Biochemist: The target is Dnd system-associated protein 4 from Alienimonas californiensis: MKDRVGIPEGYSDLMERLRRDDREGVFDTNQKTLMFAAAVGWATARDEVDLTEQVPSKTGDSIRLDIFRTADDLPFLDALAVDREDDLKVMSDERQPDRITLFEQYAAAGLAKMRHYCIEDNPDSLLDGLIRLMTDLDREAGGDLPGLDGVF

The starting minibinder is: MSEEEEEFEELLEENRELLEELLKEAKERGDEELRRFLVDALILQVMFSDLFEAVKERGEAENAEKFIELIKRSNERIKELQEEYESR

A model of the two together, with the target as the first chain:
């Protein structure tokens, strides 16, 4: 049974820069980086990805699901899955591989957006890039997303 | 830690707990529309929570104040939903 979350191939450099270990870093852990990325993917790319396909990742470049469980973050993965399938059965133990795969798909989509805002746009800082990303998400949502409508 | 940052952290923790309780009740009662809204709110709250630590530690006051205002509005919206749900 799949019990590890793969880091999407091609994004290890971006994730390393986003880690707080760097002076410009934003997130404490790769786990938090992937969760933020998955939320971005959920907000921006729900209709654009095939959420049943495996995301390519390098062998051994993954995070144990137990790390998410210990941090009480499994409800976030459940939320993404329930939102996508609109069916509580996706939360069953036998569907765990599907929930992880969906999370990875959303995270890969989100990392592509984050690369654009944080690297390609060449912002003053990585954090400034992410704040602009959130500002644009709020503008584009137009009141469809709770808590974002009109705040930025 | 400023008073505003402490207030925000307390508000975030309280609303996270209330949101999780309300989501559990919505799942048990089968209220699909409320559940979908609360799932969306939980996802957004994670995004805000993840960035808050960086905003706080970097000391960028303009971004910090803007980000705190965003979270306050989101938390007020969640509280309004909880009140509406409890009145049913």
């Amino acid at each position: 049974m799949k019990d590890r979350v793969g880091i999407p191939e091609g994004y290890s450099d971006l994730m390393e820069r986003l880690r707080r270990d760097d002076r410009e870093g934003v997130f404490d852990t790769n786990q938090k980086t992937l969760m933020f990325a998955a939320a971005v993917g959920w907000a921006t790319a729900r209709d654009e990805v095939d959420l049943t396909e495996q995301v390519p990742s390098k062998t051994g470049d993954s995070i144990r699901l137990d790390i998410f469980r210990t941090a009480d973050d499994l409800p976030f993965l459940d939320a993404l899955a329930v939102d996508r399938e609109d069916d509580l059965k996706v939360m069953s133990d036998e569907r765990q591989p599907d929930r992880i795969t969906l999370f990875e798909q959303y995270a890969a989509a989100g990392l592509a957006k984050m690369r654009h805002y944080c690297i390609e746009d060449n912002p003053d800082s990585l954090l400034d890039g992410l704040i602009r990303l959130m500002t644009d998400l709020d503008r584009e949502a137009g009141g469809d997303l709770p808590g974002l409508d009109g705040v930025f | 830690m400023s008073e505003e940052e402490e207030e925000f952290e307390e508000l975030l923790e309280e609303n996270r707990e209330l949101l999780e309780e309300l989501l559990k009740e919505a799942k048990e009662r089968g209220d699909e529309e409320l559940r979908r809204f609360l799932v969306d709110a939980l996802i957004l709250q994670v995004m805000f929570s993840d960035l808050f630590e960086a905003v706080k530690e970097r000391g960028e006051a303009e971004n910090a104040e803007k980000f705190i205002e965003l979270i306050k509005r989101s938390n007020e919206r969640i509280k309004e939903l909880q009140e509406e749900y409890e009145s049913r």

Structural biologist: Every structure and outcome here is computed rather than measured, with effects judged at the predicted interface.

Biochemist: The first trial mutates the binder with Glu53→Leu/Phe67→Arg, in its second and third helices. Is it predicted to bind more tightly than the starting design, our template?

Structural biologist: The template has no reliable placement on the target, so the old residues have no known partners. The variant is predicted to bind less tightly, and its placement is uncertain too.

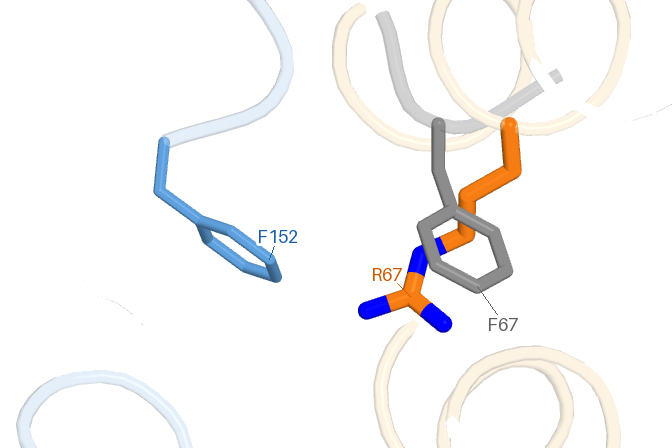
Phe67→Arg near target Phe152, with the old binder overlaid on the new pose, the old side chain gray, the new orange and target residues blue. These views use one predicted model apiece and draw its polar contacts as dashes; some don't hold up in repeat predictions, and the text doesn't count them.

Biochemist: With Ala41→Trp/Glu53→Leu, both in helix 2, is predicted binding tightened or loosened?

Structural biologist: Loosened, by the look of it. The added hydrophobic surface yields no dependable docking.

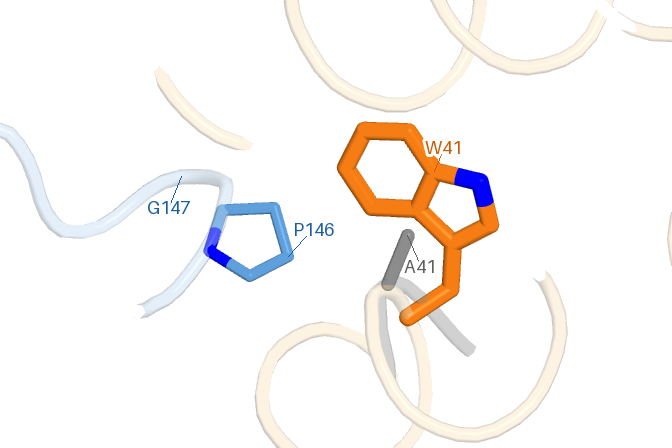
Ala41→Trp with target Pro146 and Gly147.

Biochemist: Would Asp40→Pro/Met47→Tyr/Arg73→Lys, across helices 2 and 3, improve our hit?

Structural biologist: No, it's a predicted setback, still without a clear placement. Proline may disrupt helix 2, but its effect isn't isolated.

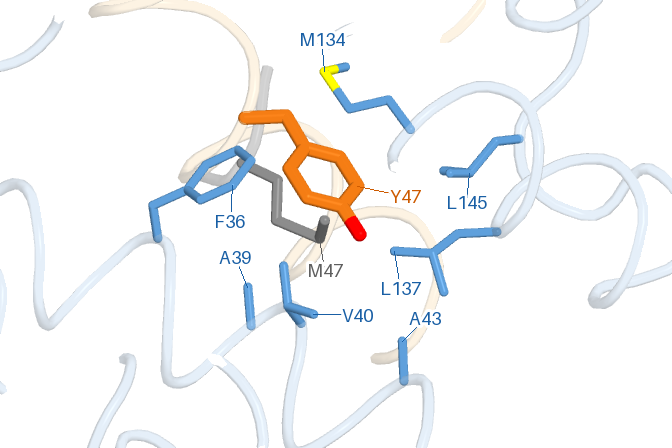
Met47→Tyr with target Phe36, Ala39, Val40 and Met134.

Biochemist: Does Leu51→Tyr/Glu69→Leu, in the same helices, bind more tightly?

Structural biologist: No, less tightly in the prediction, with no trustworthy contacts to explain it.

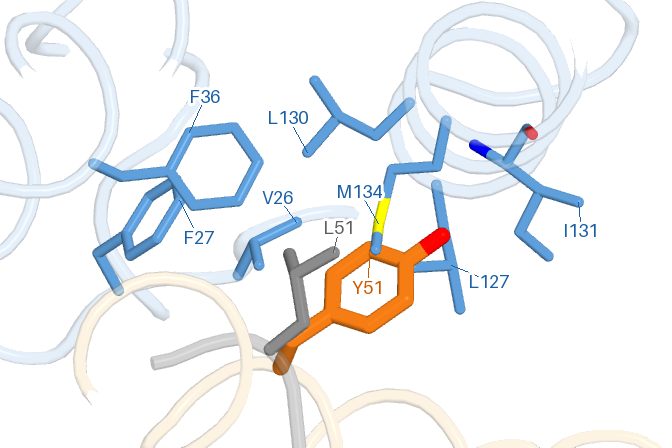
Leu51→Tyr with target Phe27, Phe36, Leu127 and Leu130.

Biochemist: Does Phe37→Leu/Arg73→Lys, again in helices 2 and 3, tighten or loosen binding?

Structural biologist: It's expected to loosen it. Both mutations keep their general chemistry, and the docking stays unresolved.

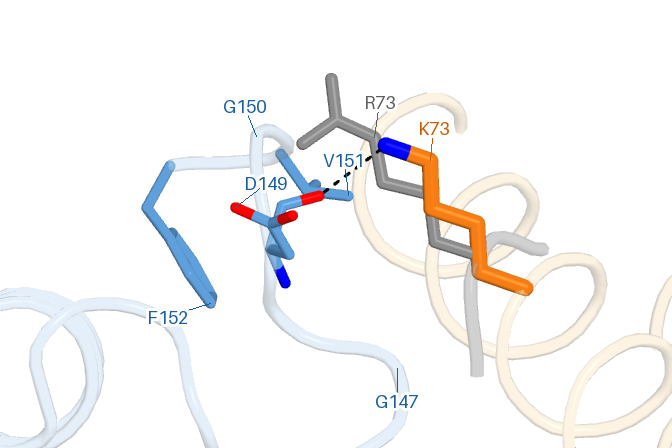
Arg73→Lys with target Asp149, Val151 and Phe152.

Biochemist: Would Asp50→Leu, in helix 2, be an improvement?

Structural biologist: Yes, a predicted improvement, and it becomes the template. The binder now has a defined position, with Leu50 against target Lys32, Met35 and Phe36. Burying aspartate's charge there would probably be costly, whereas leucine suits methionine, phenylalanine and lysine's hydrocarbon stem.

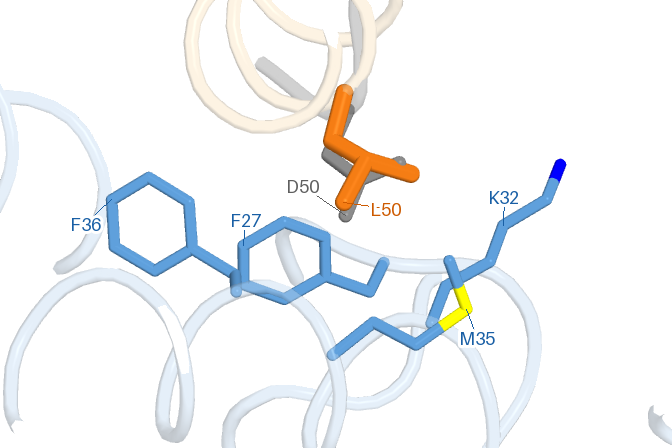
Asp50→Leu with target Phe27, Lys32, Met35 and Phe36.

Biochemist: Next is Met47→Leu/Arg58→Tyr. Met47 rests on target Phe36, Ala39, Met134 and Leu137. Arg58 hydrogen-bonds to the target backbone at Glu24 and Gly25 and touches Leu127. Is binding tighter?

Structural biologist: No, it's predicted to be far weaker, and the placement becomes unreliable. Branched leucine may fit worse than flexible methionine, or tyrosine may miss the backbone bonds.

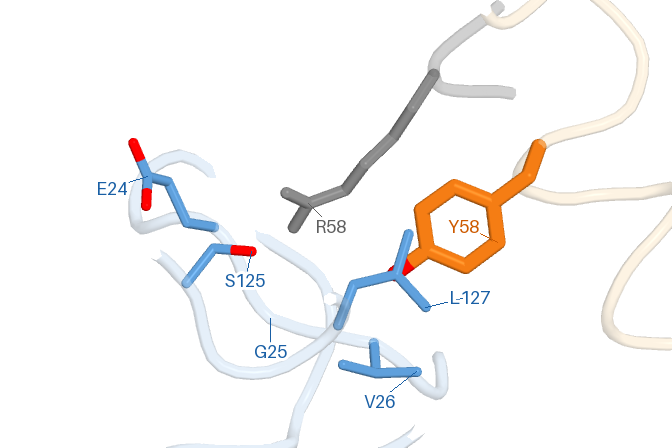
Arg58→Tyr, overlaid on the template's pose, with target Glu24, Gly25 and Leu127.

Biochemist: Binder Arg36 forms a salt bridge with target Asp86, and Ala54 touches target Val26. Does Arg36→Lys/Ala54→Leu tighten or loosen things?

Structural biologist: It loosens predicted binding greatly, leaving no credible docking. Lysine is shorter than arginine and leucine bulkier than alanine, and either could matter.

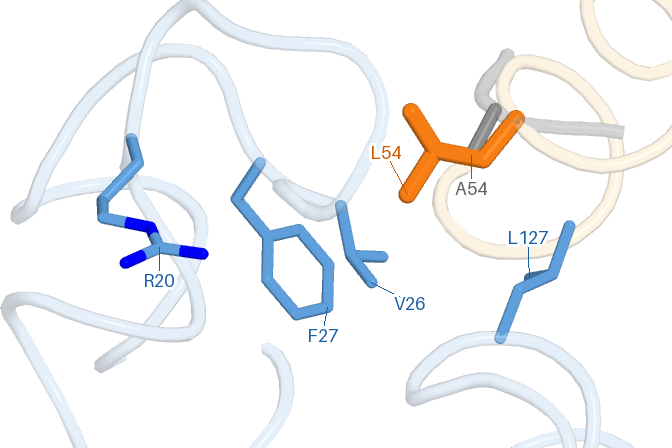
Ala54→Leu with target Arg20, Val26, Phe27 and Leu127.

Biochemist: Would Ala54→Ile alone, at that Val26 contact, improve our hit?

Structural biologist: No, it's a large computed setback, and the binder loses its defined position. Perhaps this template's arrangement leaves too little room for a larger side chain.

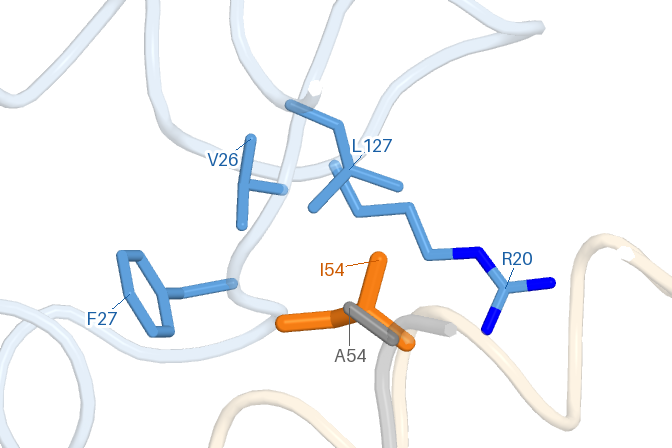
Ala54→Ile with target Arg20, Val26, Phe27 and Leu127.

Biochemist: Now Leu44→Met/Val46→Ile. Leu44 touches target Trp42, Leu145, Pro146 and Leu148, while Val46 meets target Phe76. Does the variant bind more tightly?

Structural biologist: No, much less tightly by prediction. The docking turns uncertain, so contacts can't explain why such modest mutations cost so much.

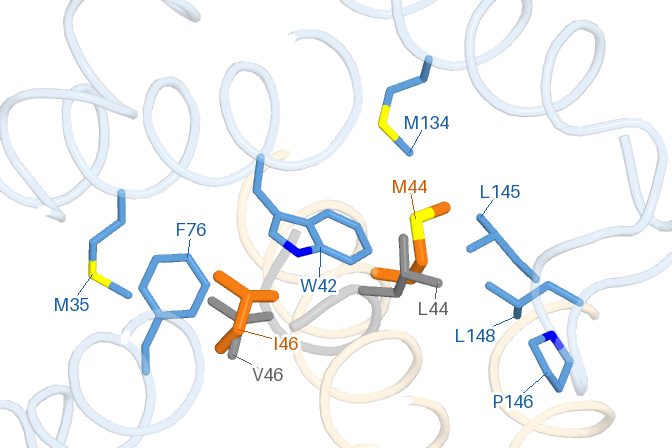
Leu44→Met/Val46→Ile with target Trp42, Phe76, Leu145 and Pro146.

Biochemist: Does Arg58→Gln, at the contact with target Glu24, Gly25 and Leu127, tighten or loosen predicted binding?

Structural biologist: Seemingly neither, so the template stays. Gln58 loses Glu24 but keeps the Gly25 backbone bond and the Leu127 contact. A neutral hydrogen-bond donor apparently serves about as well as a charged one.

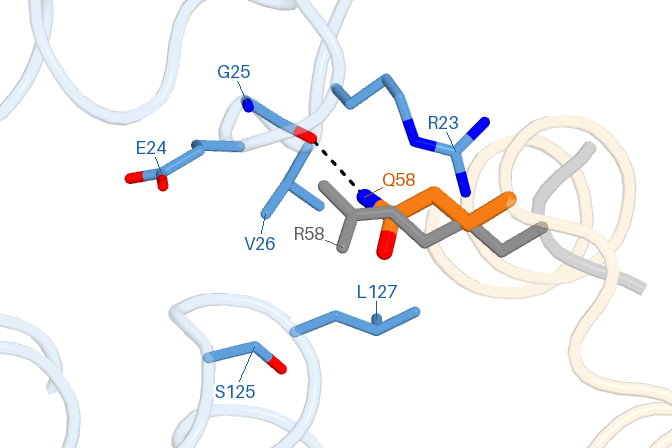
Arg58→Gln with target Glu24, Gly25 and Leu127.

Biochemist: Take Arg35→His/Leu51→Glu/Glu69→Lys. Arg35 pairs with target Asp86, Leu51 nestles among target Phe36, Leu127, Leu130, Ile131 and Met134, and Glu69 touches target Val151. Would that be an improvement?

Structural biologist: No, a large predicted setback, with no dependable placement. A charge in that hydrophobic patch is a likely cause, though histidine may also forfeit the salt bridge.

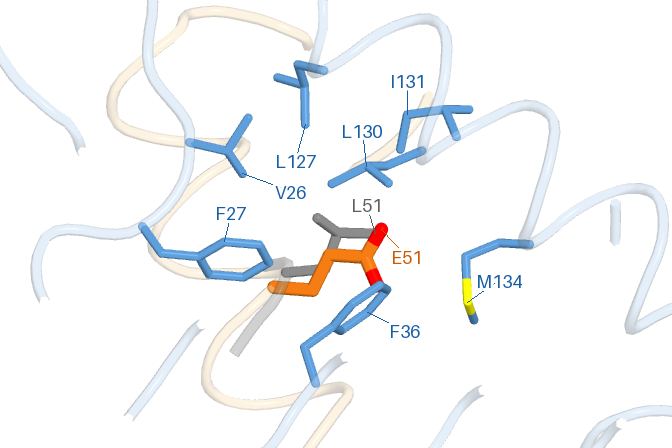
Leu51→Glu, overlaid on the template's pose, with target Phe36, Leu127, Leu130 and Met134.

Biochemist: What about Ile43→Ala/Asn63→Thr? Ile43 contacts target Ala39, Trp42, Phe76, Ala79 and Leu80, and Asn63, in helix 3, contacts target Ile131. Is binding tighter?

Structural biologist: Yes, predicted to be tighter, and this is the new template. Ala43 keeps only Ala39, and Thr63 grazes Ile131. The binder shifts, bringing its Val39 onto target Trp42, while its Arg36 leaves target Asp86. Less bulk may let helix 2 settle better, though neither mutation is tested alone.

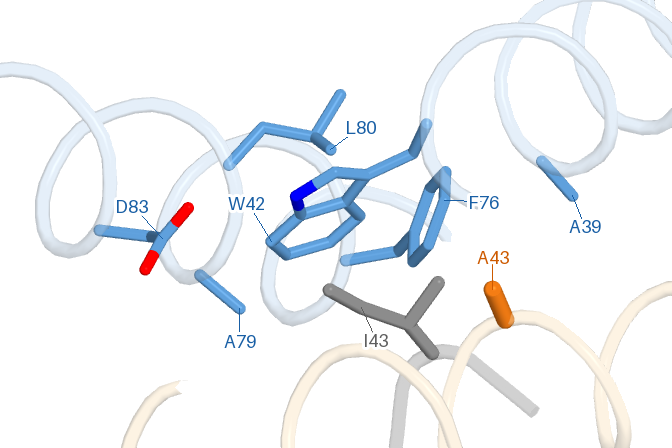
Ile43→Ala with target Ala39, Trp42, Phe76 and Leu80.

Biochemist: Binder Leu44 now touches target Asp138 and Pro146, and Phe48 lies on target Met134. With Leu44→Asn/Phe48→Met, is binding tightened or loosened?

Structural biologist: Greatly tightened in the prediction, so both carry forward. Asn44 has no lasting partner and Met48 only brushes Met134, so their contacts don't explain it. Elsewhere, binder Asp40 gains a hydrogen bond to target Trp42, and binder Ala43 and Ala54 reach target Phe76 and Leu127, respectively. The helix may simply sit better.

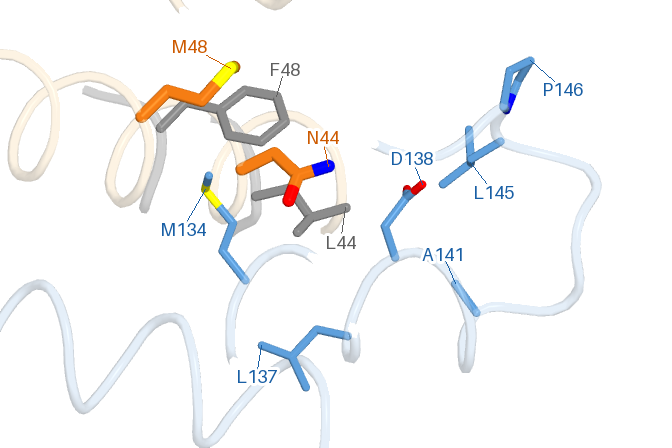
Leu44→Asn/Phe48→Met with target Met134, Asp138 and Pro146.

Biochemist: Binder Arg36 now bridges to target Asp47 and Asp83, close to the like-charged Arg46. Would Arg36→Lys alone improve our hit?

Structural biologist: No, it's a computed setback. Lys36 loses both salt bridges and only skims target Trp42 and Asp83. Arginine's longer reach and broad charged tip probably matter more than charge alone.

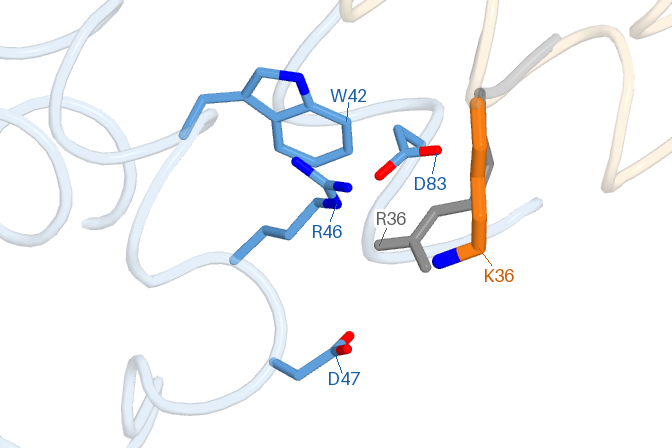
Arg36→Lys with target Trp42, Arg46, Asp47 and Asp83.

Biochemist: Then Val39→Leu/Val46→Ile/Ala54→Ile. On the target, Val39 touches Trp42; Val46 touches Met35, Ala39 and Phe76; and Ala54 touches Val26 and Leu127. Does it bind more tightly?

Structural biologist: Yes, by prediction, and it becomes the template. Leu39 extends to target Phe76, Ala79, Leu80 and Asp83, Ile46 keeps the same partners, and Ile54 adds target Arg20. Fuller packing probably helps, though the credit can't be divided. Ala54→Ile hurt the earlier template, so the shifted binder may now have room for it.

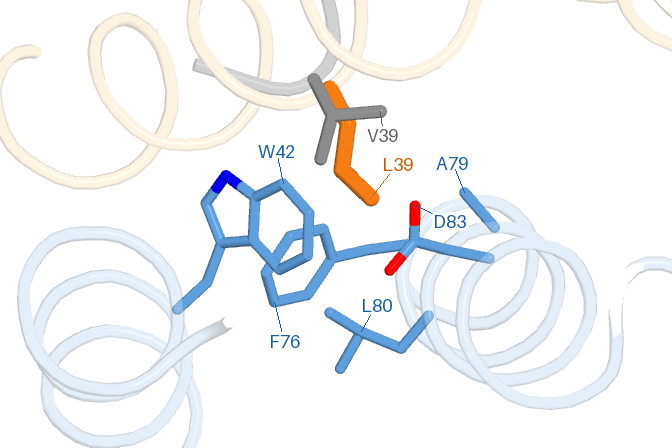
Val39→Leu with target Trp42, Phe76, Ala79, Leu80 and Asp83.

Biochemist: Consider Leu39→Lys/Arg58→His/Phe67→Gly. Leu39 fills the patch around target Trp42 and Phe76, Arg58 holds target Gly25 and Leu127, and Phe67 rests on target Met134. Is binding tightened or loosened?

Structural biologist: Sharply loosened, the prediction suggests. Lys39 keeps only Trp42, adding a bond to its backbone, while His58 and Gly67 make no stable contact. The binder shifts and its Arg35 loses the Asp86 salt bridge. Lost hydrophobic packing is a plausible cause, and glycine may also weaken helix 3.

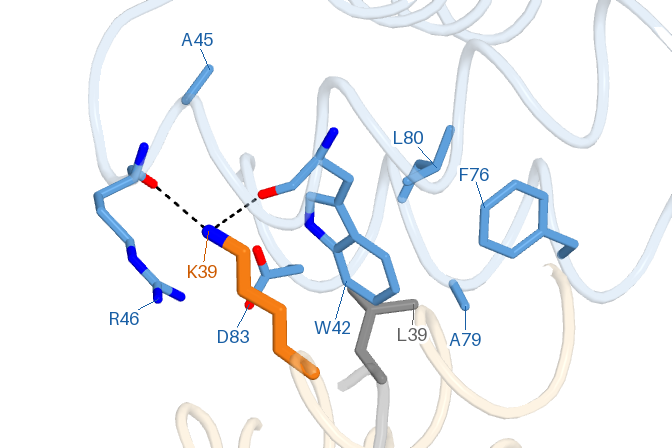
Leu39→Lys with target Trp42, Phe76, Ala79 and Leu80.

Biochemist: Which design comes out best overall?

Structural biologist: The one carrying Val39→Leu/Ile43→Ala/Leu44→Asn/Val46→Ile/Phe48→Met/Asp50→Leu/Ala54→Ile/Asn63→Thr. It has a confidently modelled interface and far better predicted binding than the start: MSEEEEEFEELLEENRELLEELLKEAKERGDEELRRFLLDALANQIMMSLLFEIVKERGEAETAEKFIELIKRSNERIKELQEEYESR

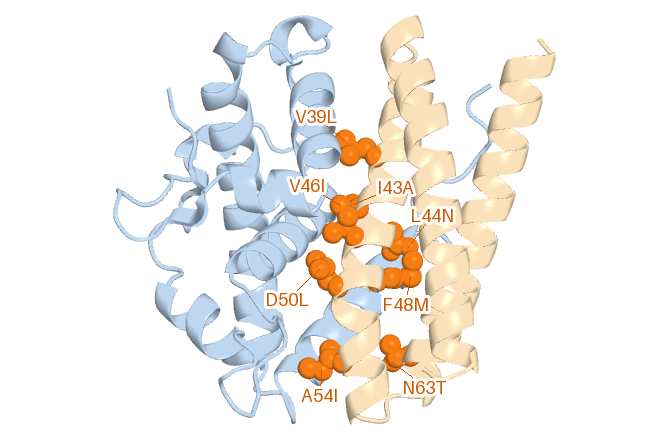
The final complex, with the target pale blue, the binder pale orange and side chains that differ from the start as orange spheres.

Biochemist: So what does this target want from a binder?

Structural biologist: The predictions favor a hydrophobic stripe along helix 2. Leu50, against target Met35 and Phe36, has the clearest support. Binder Leu39 and Ile46 cover the area around target Phe76, Met47 and Leu51 flank target Phe36, and Ile54 meets target Val26 and Leu127. Helix 3 adds Phe67 against target Met134.

Around that stripe, they favor Arg36 for target Asp47 and Asp83, and a donor at binder position 58, arginine or glutamine, for the target's Gly25 backbone. The best design also pairs its Arg35, Asp40 and Glu57 with target Asp86, Arg46 and Arg20, respectively. Alanine at 43, asparagine at 44 and methionine at 48 fare well, though only tested in combinations.

The predictions argue against aspartate at 50 and lysine at 36 and, less certainly, against charges at 39 or 51. Extra bulk at 54 is favored only in the later template, alongside other mutations, so a side chain's size has to be judged against how the whole helix sits.